# Editing a minibinder against Microviridae putative VP5

The target is putative VP5 from Microviridae.

Target sequence: MRLEKEMVPLRLYSIYDSKAEQFSPPQVYHNDMLALRAFEGIVNDDKMLIKKYPEDFTLYYVGNLGDSDGRYYVENCDESRIPVMVGRAIEYVQTVDNDSTK

Starting binder sequence: SMNEIKLRFYEENVAMLKDSADFLRDLYREEKAAGSPRGYIRLIRALYRWTLRQYRKYKRLARETRARVDREYRRAGISPRSS

Folding the sequences together gives this model.
Amino acid sequence: MRLEKEMVPLRLYSIYDSKAEQFSPPQVYHNDMLALRAFEGIVNDDKMLIKKYPEDFTLYYVGNLGDSDGRYYVENCDESRIPVMVGRAIEYVQTVDNDSTK
Amino acid sequence: SMNEIKLRFYEENVAMLKDSADFLRDLYREEKAAGSPRGYIRLIRALYRWTLRQYRKYKRLARETRARVDREYRRAGISPRSS
């Protein structure tokens, strides 16, 4: 018998920019699917430079925020394995195929 | 230049932080309406406020860095992207 789930953990995601060699401040979403949809939207935004350099940006899962105590933690993963790659910008640019061939 | 790399980074963060803030605002309203534990609701509000502070910070940094990039281009003669 275990305690009930009172709330859904908040998952933290960050975009790594390999040229700046930095992770973004964390973004909060419920799950990978929502984070990837937001990422795809940003990747394909004509006002953003990400679209021009898709090989430089990667979305990572970087942990959870504890819903009852507010602590940062890794759910369902060994802590030594974060950050966990979720998707690369090159996979989500608006062209359907890579530029090598069709 | 280093300032161009910083500018790219700051502008990307501005967009990402705005999107995350919007999500947190909506989450706050949803969890409050669902009667979620008060500690959780206060945490979401704190994250939202923190995210807005980061957004404003990066927006300022982007503005300042853009001014530096523009000055660098003028000192080099023509804009590096003048065509």

All structures and outcomes here are computed predictions, and none has been tested experimentally.

## Design 1: p.Met16Ser and p.Phe23Met

The pair p.Met16Ser and p.Phe23Met, both in the binder's first helix, is predicted to be deleterious. Beforehand, binder Met16 rests against target Ile15, Gln27 and Ile42, while binder Phe23 covers target Val28, Tyr29 and His30. Afterward, the binder cannot be placed reliably. Losing both a long nonpolar side chain and an aromatic ring probably leaves too little hydrophobic packing, though the two effects cannot be separated. The starting design is retained.

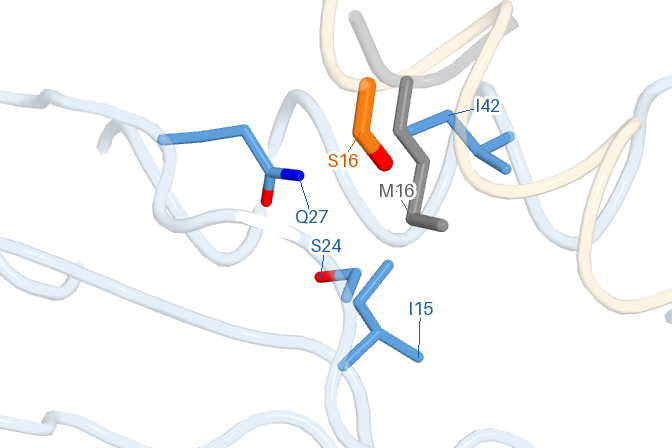
The p.Met16Ser edit, with the old side chain in gray, the new one in orange, and target Ile15, Ser24, Gln27 and Ile42 in blue. Dashes in these pictures mark polar contacts in a single prediction; the description keeps to bonds found in a majority of the models.

## Design 2: p.Leu52Met and p.Ile78Leu

Together, p.Leu52Met in the binder's second helix and p.Ile78Leu in a loop are computed to be favorable. Both exchange one nonpolar side chain for another. Neither position touches the target consistently before or after, so the contacts do not explain the gain. Both edits are carried forward.

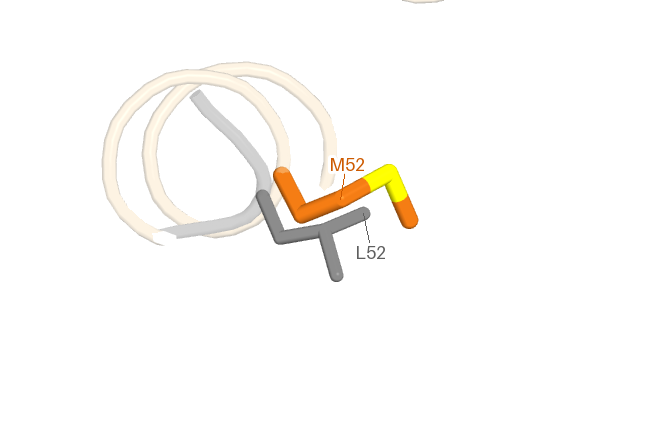
The p.Leu52Met edit, with no target residue near enough to show.

## Design 3: p.Ser20Glu and p.Phe23Leu

With p.Ser20Glu and p.Phe23Leu, predicted affinity decreases sharply. In the best design so far, binder Ser20 fits against target Gln27 and Tyr29 and hydrogen-bonds to the backbone of target Val28. One helical turn along, binder Phe23 lies on the same strand. The edited binder has no dependable placement. Glutamate may be too long for this spot and is costly to bury, while leucine lacks the flat face of a ring. Either could be responsible, and both are dropped.

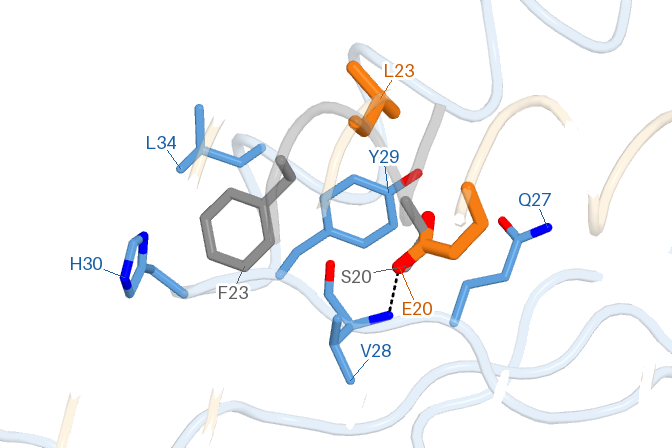
The p.Ser20Glu and p.Phe23Leu edits beside target Gln27, Val28, Tyr29, His30 and Leu34.

## Design 4: p.Ser20Leu and p.Trp50Tyr

Combining p.Ser20Leu with p.Trp50Tyr is expected to hurt greatly. Binder Trp50, in the second helix, originally leans on target Pro25 and Pro26; after the edits, the whole binding arrangement is uncertain. Leucine's side chain cannot replace the serine's hydrogen bond to target Val28, and tyrosine offers the prolines a smaller ring. This again suggests that binder position 20 has little room, although that edit is not isolated. Neither is kept.

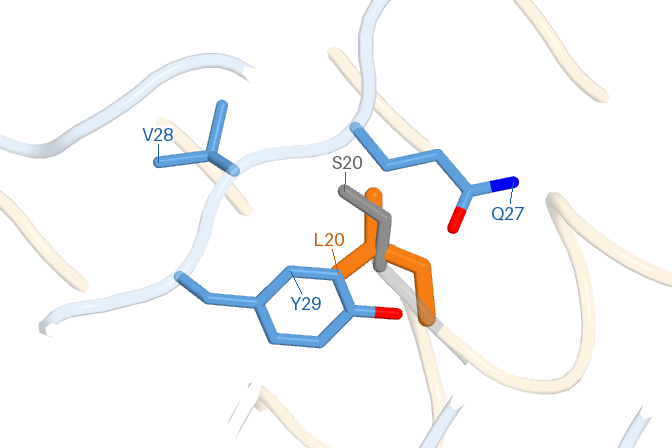
The p.Ser20Leu edit with target Gln27, Val28 and Tyr29.

## Design 5: p.Phe23Tyr

The edit p.Phe23Tyr is predicted to be neutral. The new ring stays on target Val28, Tyr29 and His30, reaches target Leu34, and hydrogen-bonds to both the backbone and side chain of that histidine. Elsewhere, binder Tyr40 loses a hydrogen bond to the backbone of target Val8. That loss, or the cost of taking the new hydroxyl out of water, may cancel the gains. Phenylalanine stays.

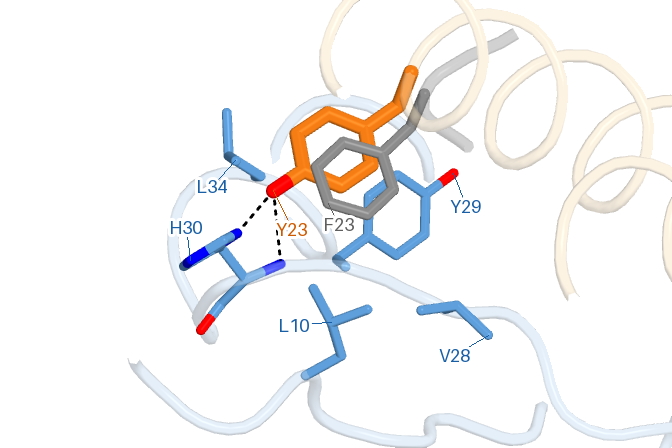
The p.Phe23Tyr edit among target Leu10, Val28, Tyr29, His30 and Leu34.

## Design 6: p.Phe23Ile

On its own, p.Phe23Ile is computed to be strongly unfavorable. Without the ring over target Val28, Tyr29 and His30, no convincing complex emerges. Isoleucine is hydrophobic, but it branches close to the backbone and has no flat face. Since tyrosine is tolerated, while the designs containing methionine or leucine here also fare poorly, this position appears to need an aromatic ring. The edit is discarded.

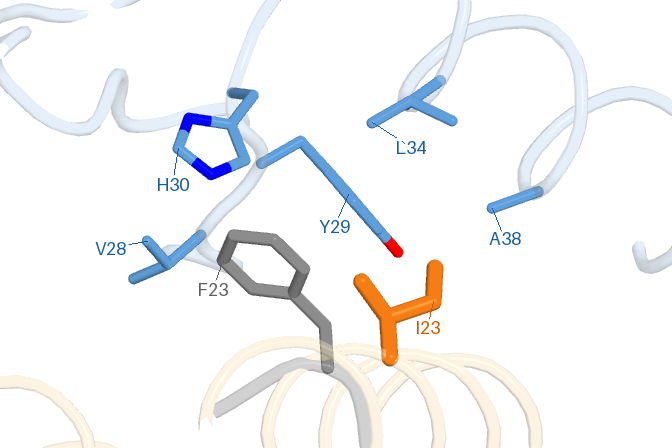
The p.Phe23Ile edit near target Val28, Tyr29, His30, Leu34 and Ala38.

## Design 7: p.Trp50Leu

Predicted affinity decreases with p.Trp50Leu. The binder's tryptophan lies against target Pro25 and Pro26, whereas leucine makes no lasting contact. Proline rings pack well on aromatic faces, and leucine probably lacks the reach and breadth to substitute. Tryptophan is retained.

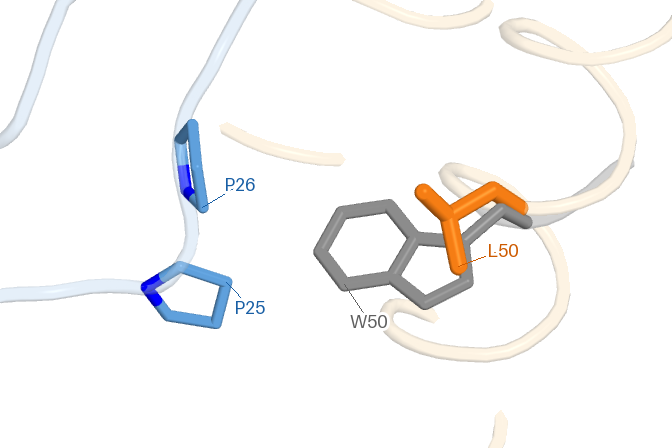
The p.Trp50Leu edit with target Pro25 and Pro26.

## Design 8: p.Asp19Asn and p.Trp50Phe

The combination of p.Asp19Asn and p.Trp50Phe is expected to hurt. Binder Asp19 hydrogen-bonds to target Tyr29, but asparagine only grazes target Tyr29, Ala38 and Ile42. Binder Phe50 fails to hold the target prolines, and binder Tyr40 loses its contacts with target Met7 and Val8. A weaker hydrogen-bond acceptor and a smaller ring could each contribute. Neither edit goes forward.

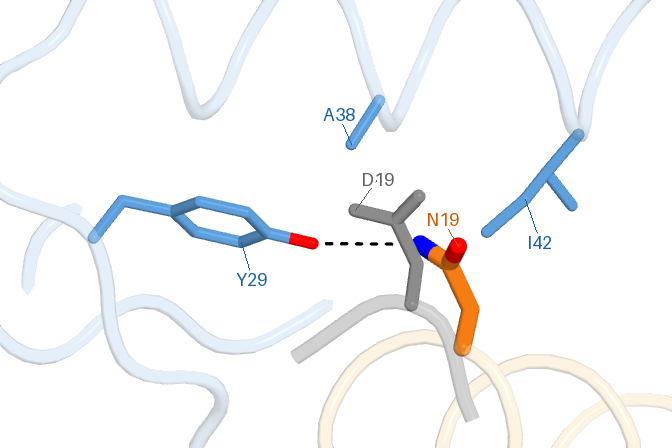
The p.Asp19Asn edit alongside target Tyr29, Ala38 and Ile42.

## Design 9: p.Ile5Phe

Near the start of the first helix, p.Ile5Phe is predicted to be highly deleterious. Binder Ile5 nestles against Lys19 and Ala20 in a target loop, and with phenylalanine the binder's position becomes uncertain. The larger, rigid ring may not fit against this loop. Isoleucine stays.

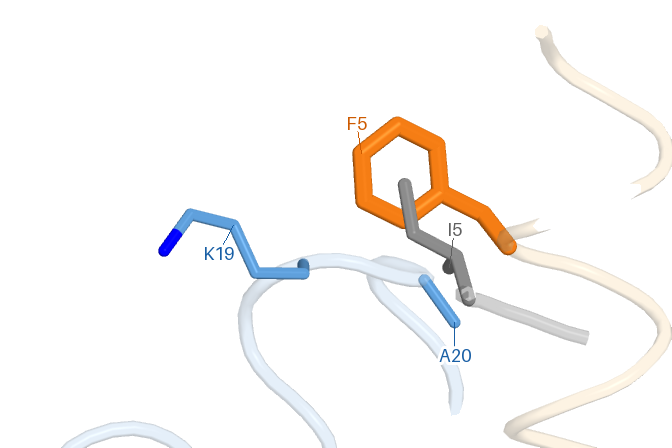
The p.Ile5Phe edit next to target Lys19 and Ala20.

## Design 10: p.Leu17Val

Shortening a first-helix side chain through p.Leu17Val is computed to be unfavorable. Leucine touches target Pro25, while valine meets target Gln27 instead. Binder Met16 also loses contact with that glutamine, and binder Tyr40 loses its hydrogen bond to target Val8. Valine's shorter reach and weaker preference for helices may unsettle the packing, and the edit is not kept.

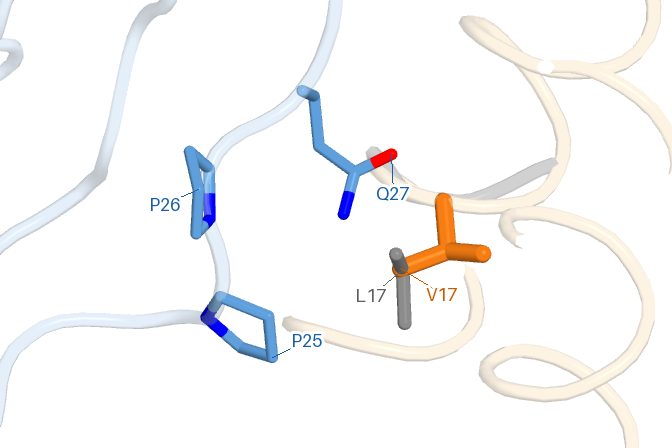
The p.Leu17Val edit with target Pro25, Pro26 and Gln27.

## Design 11: p.Asp19Phe

A large decrease in predicted affinity follows p.Asp19Phe. The edit removes the carboxylate that hydrogen-bonds to target Tyr29, and the binder no longer settles into a reliable position. The lost bond, the added bulk or both may be responsible. Together with the earlier asparagine design, this suggests a preference for aspartate, which is retained.

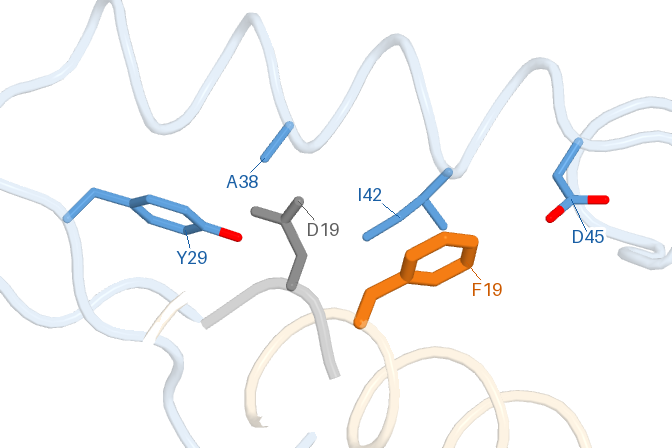
The p.Asp19Phe edit near target Tyr29, Ala38, Ile42 and Asp45.

## Design 12: p.Val14Ala

The edit p.Val14Ala is expected to help. Neither side chain makes steady contact with the target, but binder Ser20 gains a backbone hydrogen bond to target Tyr29, and binder Phe23 now reaches target Leu34. Alanine favors helices more than valine does, so it may indirectly improve how the first helix sits. The edit joins the best design so far.

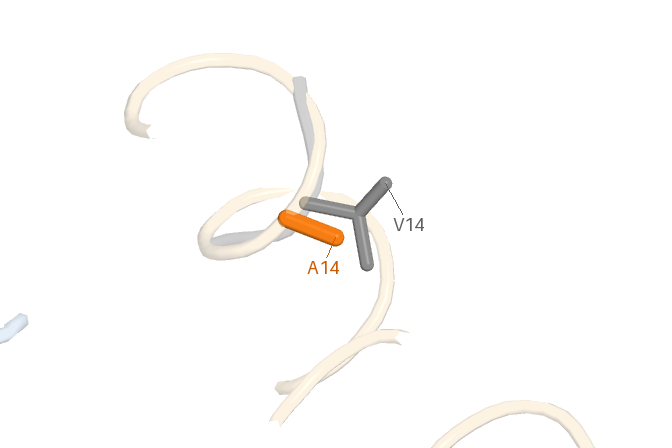
The p.Val14Ala edit, with no target residue close enough to draw.

## Design 13: p.Glu12Leu

In the first helix, p.Glu12Leu is predicted to be strongly beneficial. Glutamate packs only against target Phe57, and in the starting design it also lies near the like charge of target Asp17. Leucine contacts target Ile15, Ile50 and Phe57, while binder Met16 gains target Phe39. The likely explanation is that a nonpolar side chain fills this hydrophobic patch without burying a charge near another acid. The edit is carried forward.

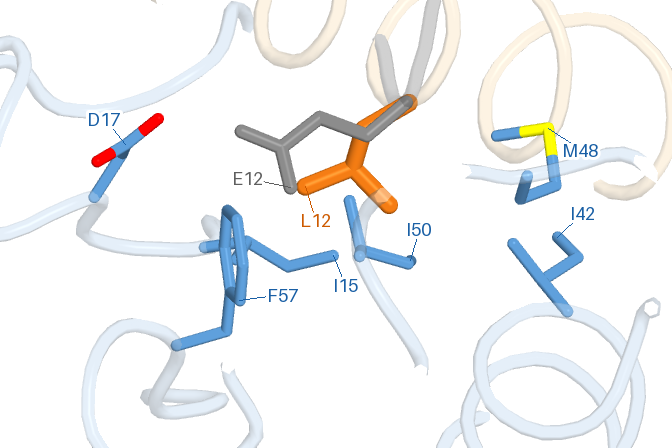
The p.Glu12Leu edit among target Ile15, Asp17, Ile42, Met48, Ile50 and Phe57.

## Design 14: p.Leu17Phe

Predicted affinity is essentially unchanged by p.Leu17Phe. The ring keeps leucine's contact with target Pro25 and adds target Pro26 and Gln27. However, binder Asn13 loses target Pro25, and binder Ser20 loses target Gln27. The ring seems largely to take over surface that its neighbors already cover. Leucine remains.

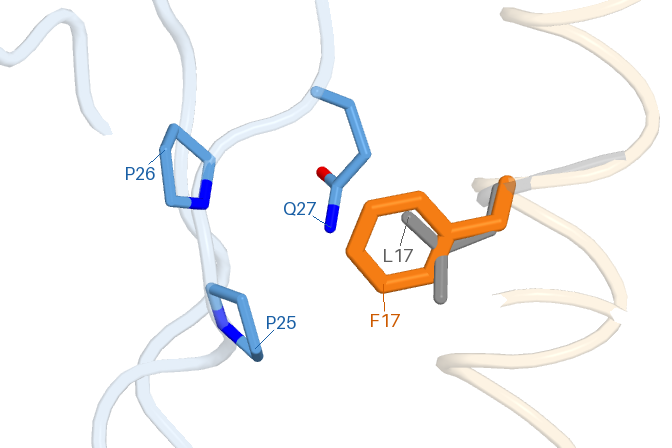
The p.Leu17Phe edit beside target Pro25, Pro26 and Gln27.

## Design 15: p.Asn13Thr

The edit p.Asn13Thr is computed to be neutral. Threonine sits on target Ser24 and Pro25 just as asparagine does, while binder Leu17 shifts from target Pro25 to Gln27. Either small polar side chain appears to suit this target loop, and asparagine stays.

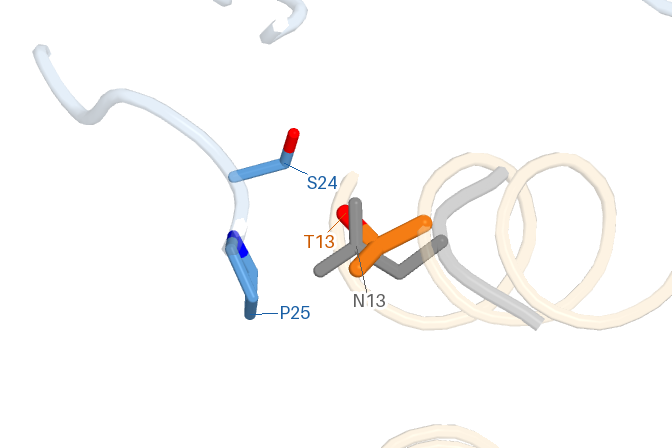
The p.Asn13Thr edit with target Ser24 and Pro25.

## Design 16: p.Arg8His and p.Glu11Phe

Made together, p.Arg8His and p.Glu11Phe are predicted to be deleterious. Binder Arg8 forms salt bridges with target Asp17 and Asp56 and lies against target Lys19, Leu49, Tyr53 and Phe57. Histidine, shorter and mostly uncharged, keeps only target Leu49 and Tyr53. Binder Phe11 packs against target Met48, which the glutamate merely brushes. The lost salt bridges probably outweigh that gain, though neither edit is tested alone. Both are dropped.

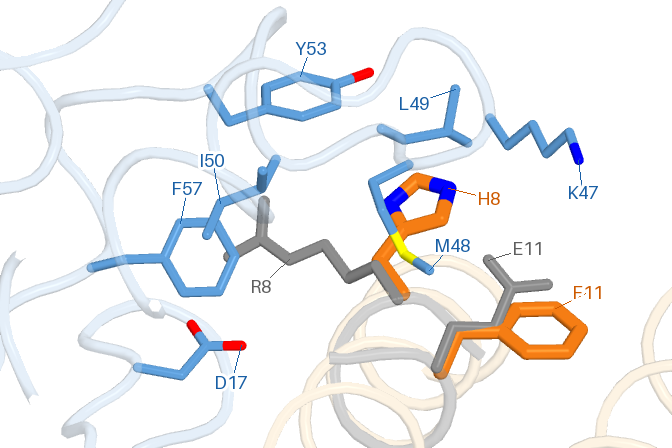
The p.Arg8His and p.Glu11Phe edits with target Asp17, Lys47, Met48, Leu49, Ile50, Tyr53 and Phe57.

## Final design: p.Glu12Leu, p.Val14Ala, p.Leu52Met and p.Ile78Leu

Design 13 is the best overall. It is computed to be far more favorable than the start, and its interface is modelled with confidence.

Final binder sequence: SMNEIKLRFYELNAAMLKDSADFLRDLYREEKAAGSPRGYIRLIRALYRWTMRQYRKYKRLARETRARVDREYRRAGLSPRSS

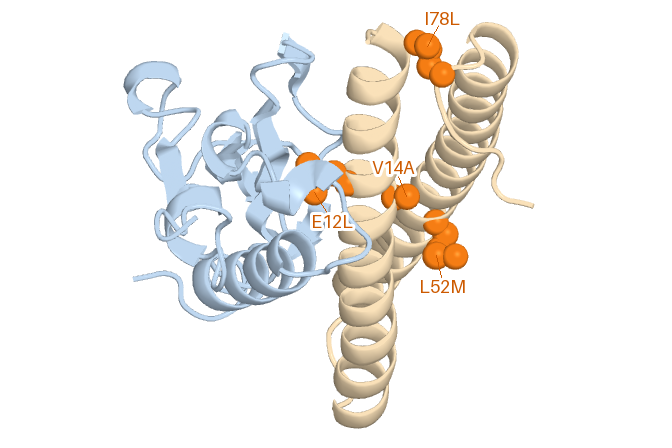
The final complex, with the target in pale blue, the binder in pale orange and side chains that differ from the start as orange spheres.

## What this target wants from a binder

The predictions favor an interface carried by the binder's first helix, with nonpolar Leu12 and Met16 covering target Ile15, Phe39, Ile42, Ile50 and Phe57. Nearby, they favor a long, positive side chain at binder position 8 for target Asp17 and Asp56, and isoleucine over phenylalanine at position 5. Binder Phe9 also packs broadly, though it is never varied.

Farther along the binder, the preferred pattern is leucine or phenylalanine at 17, a hydrogen-bonding aspartate at 19, a small serine at 20 and an aromatic ring at 23. Binder Trp50 reaches target Pro26 from the second helix, and alanine suits binder position 14 despite making no steady contact. The evidence for binder positions 8, 16 and 20 is less direct, since they change only in paired edits.

The predictions argue against an acid at binder position 12, bulky replacements at 5, 19 and probably 20, a branched aliphatic residue at 23, and smaller side chains at 17 or 50. New contacts appear to bring little when neighboring or distant ones are lost in exchange.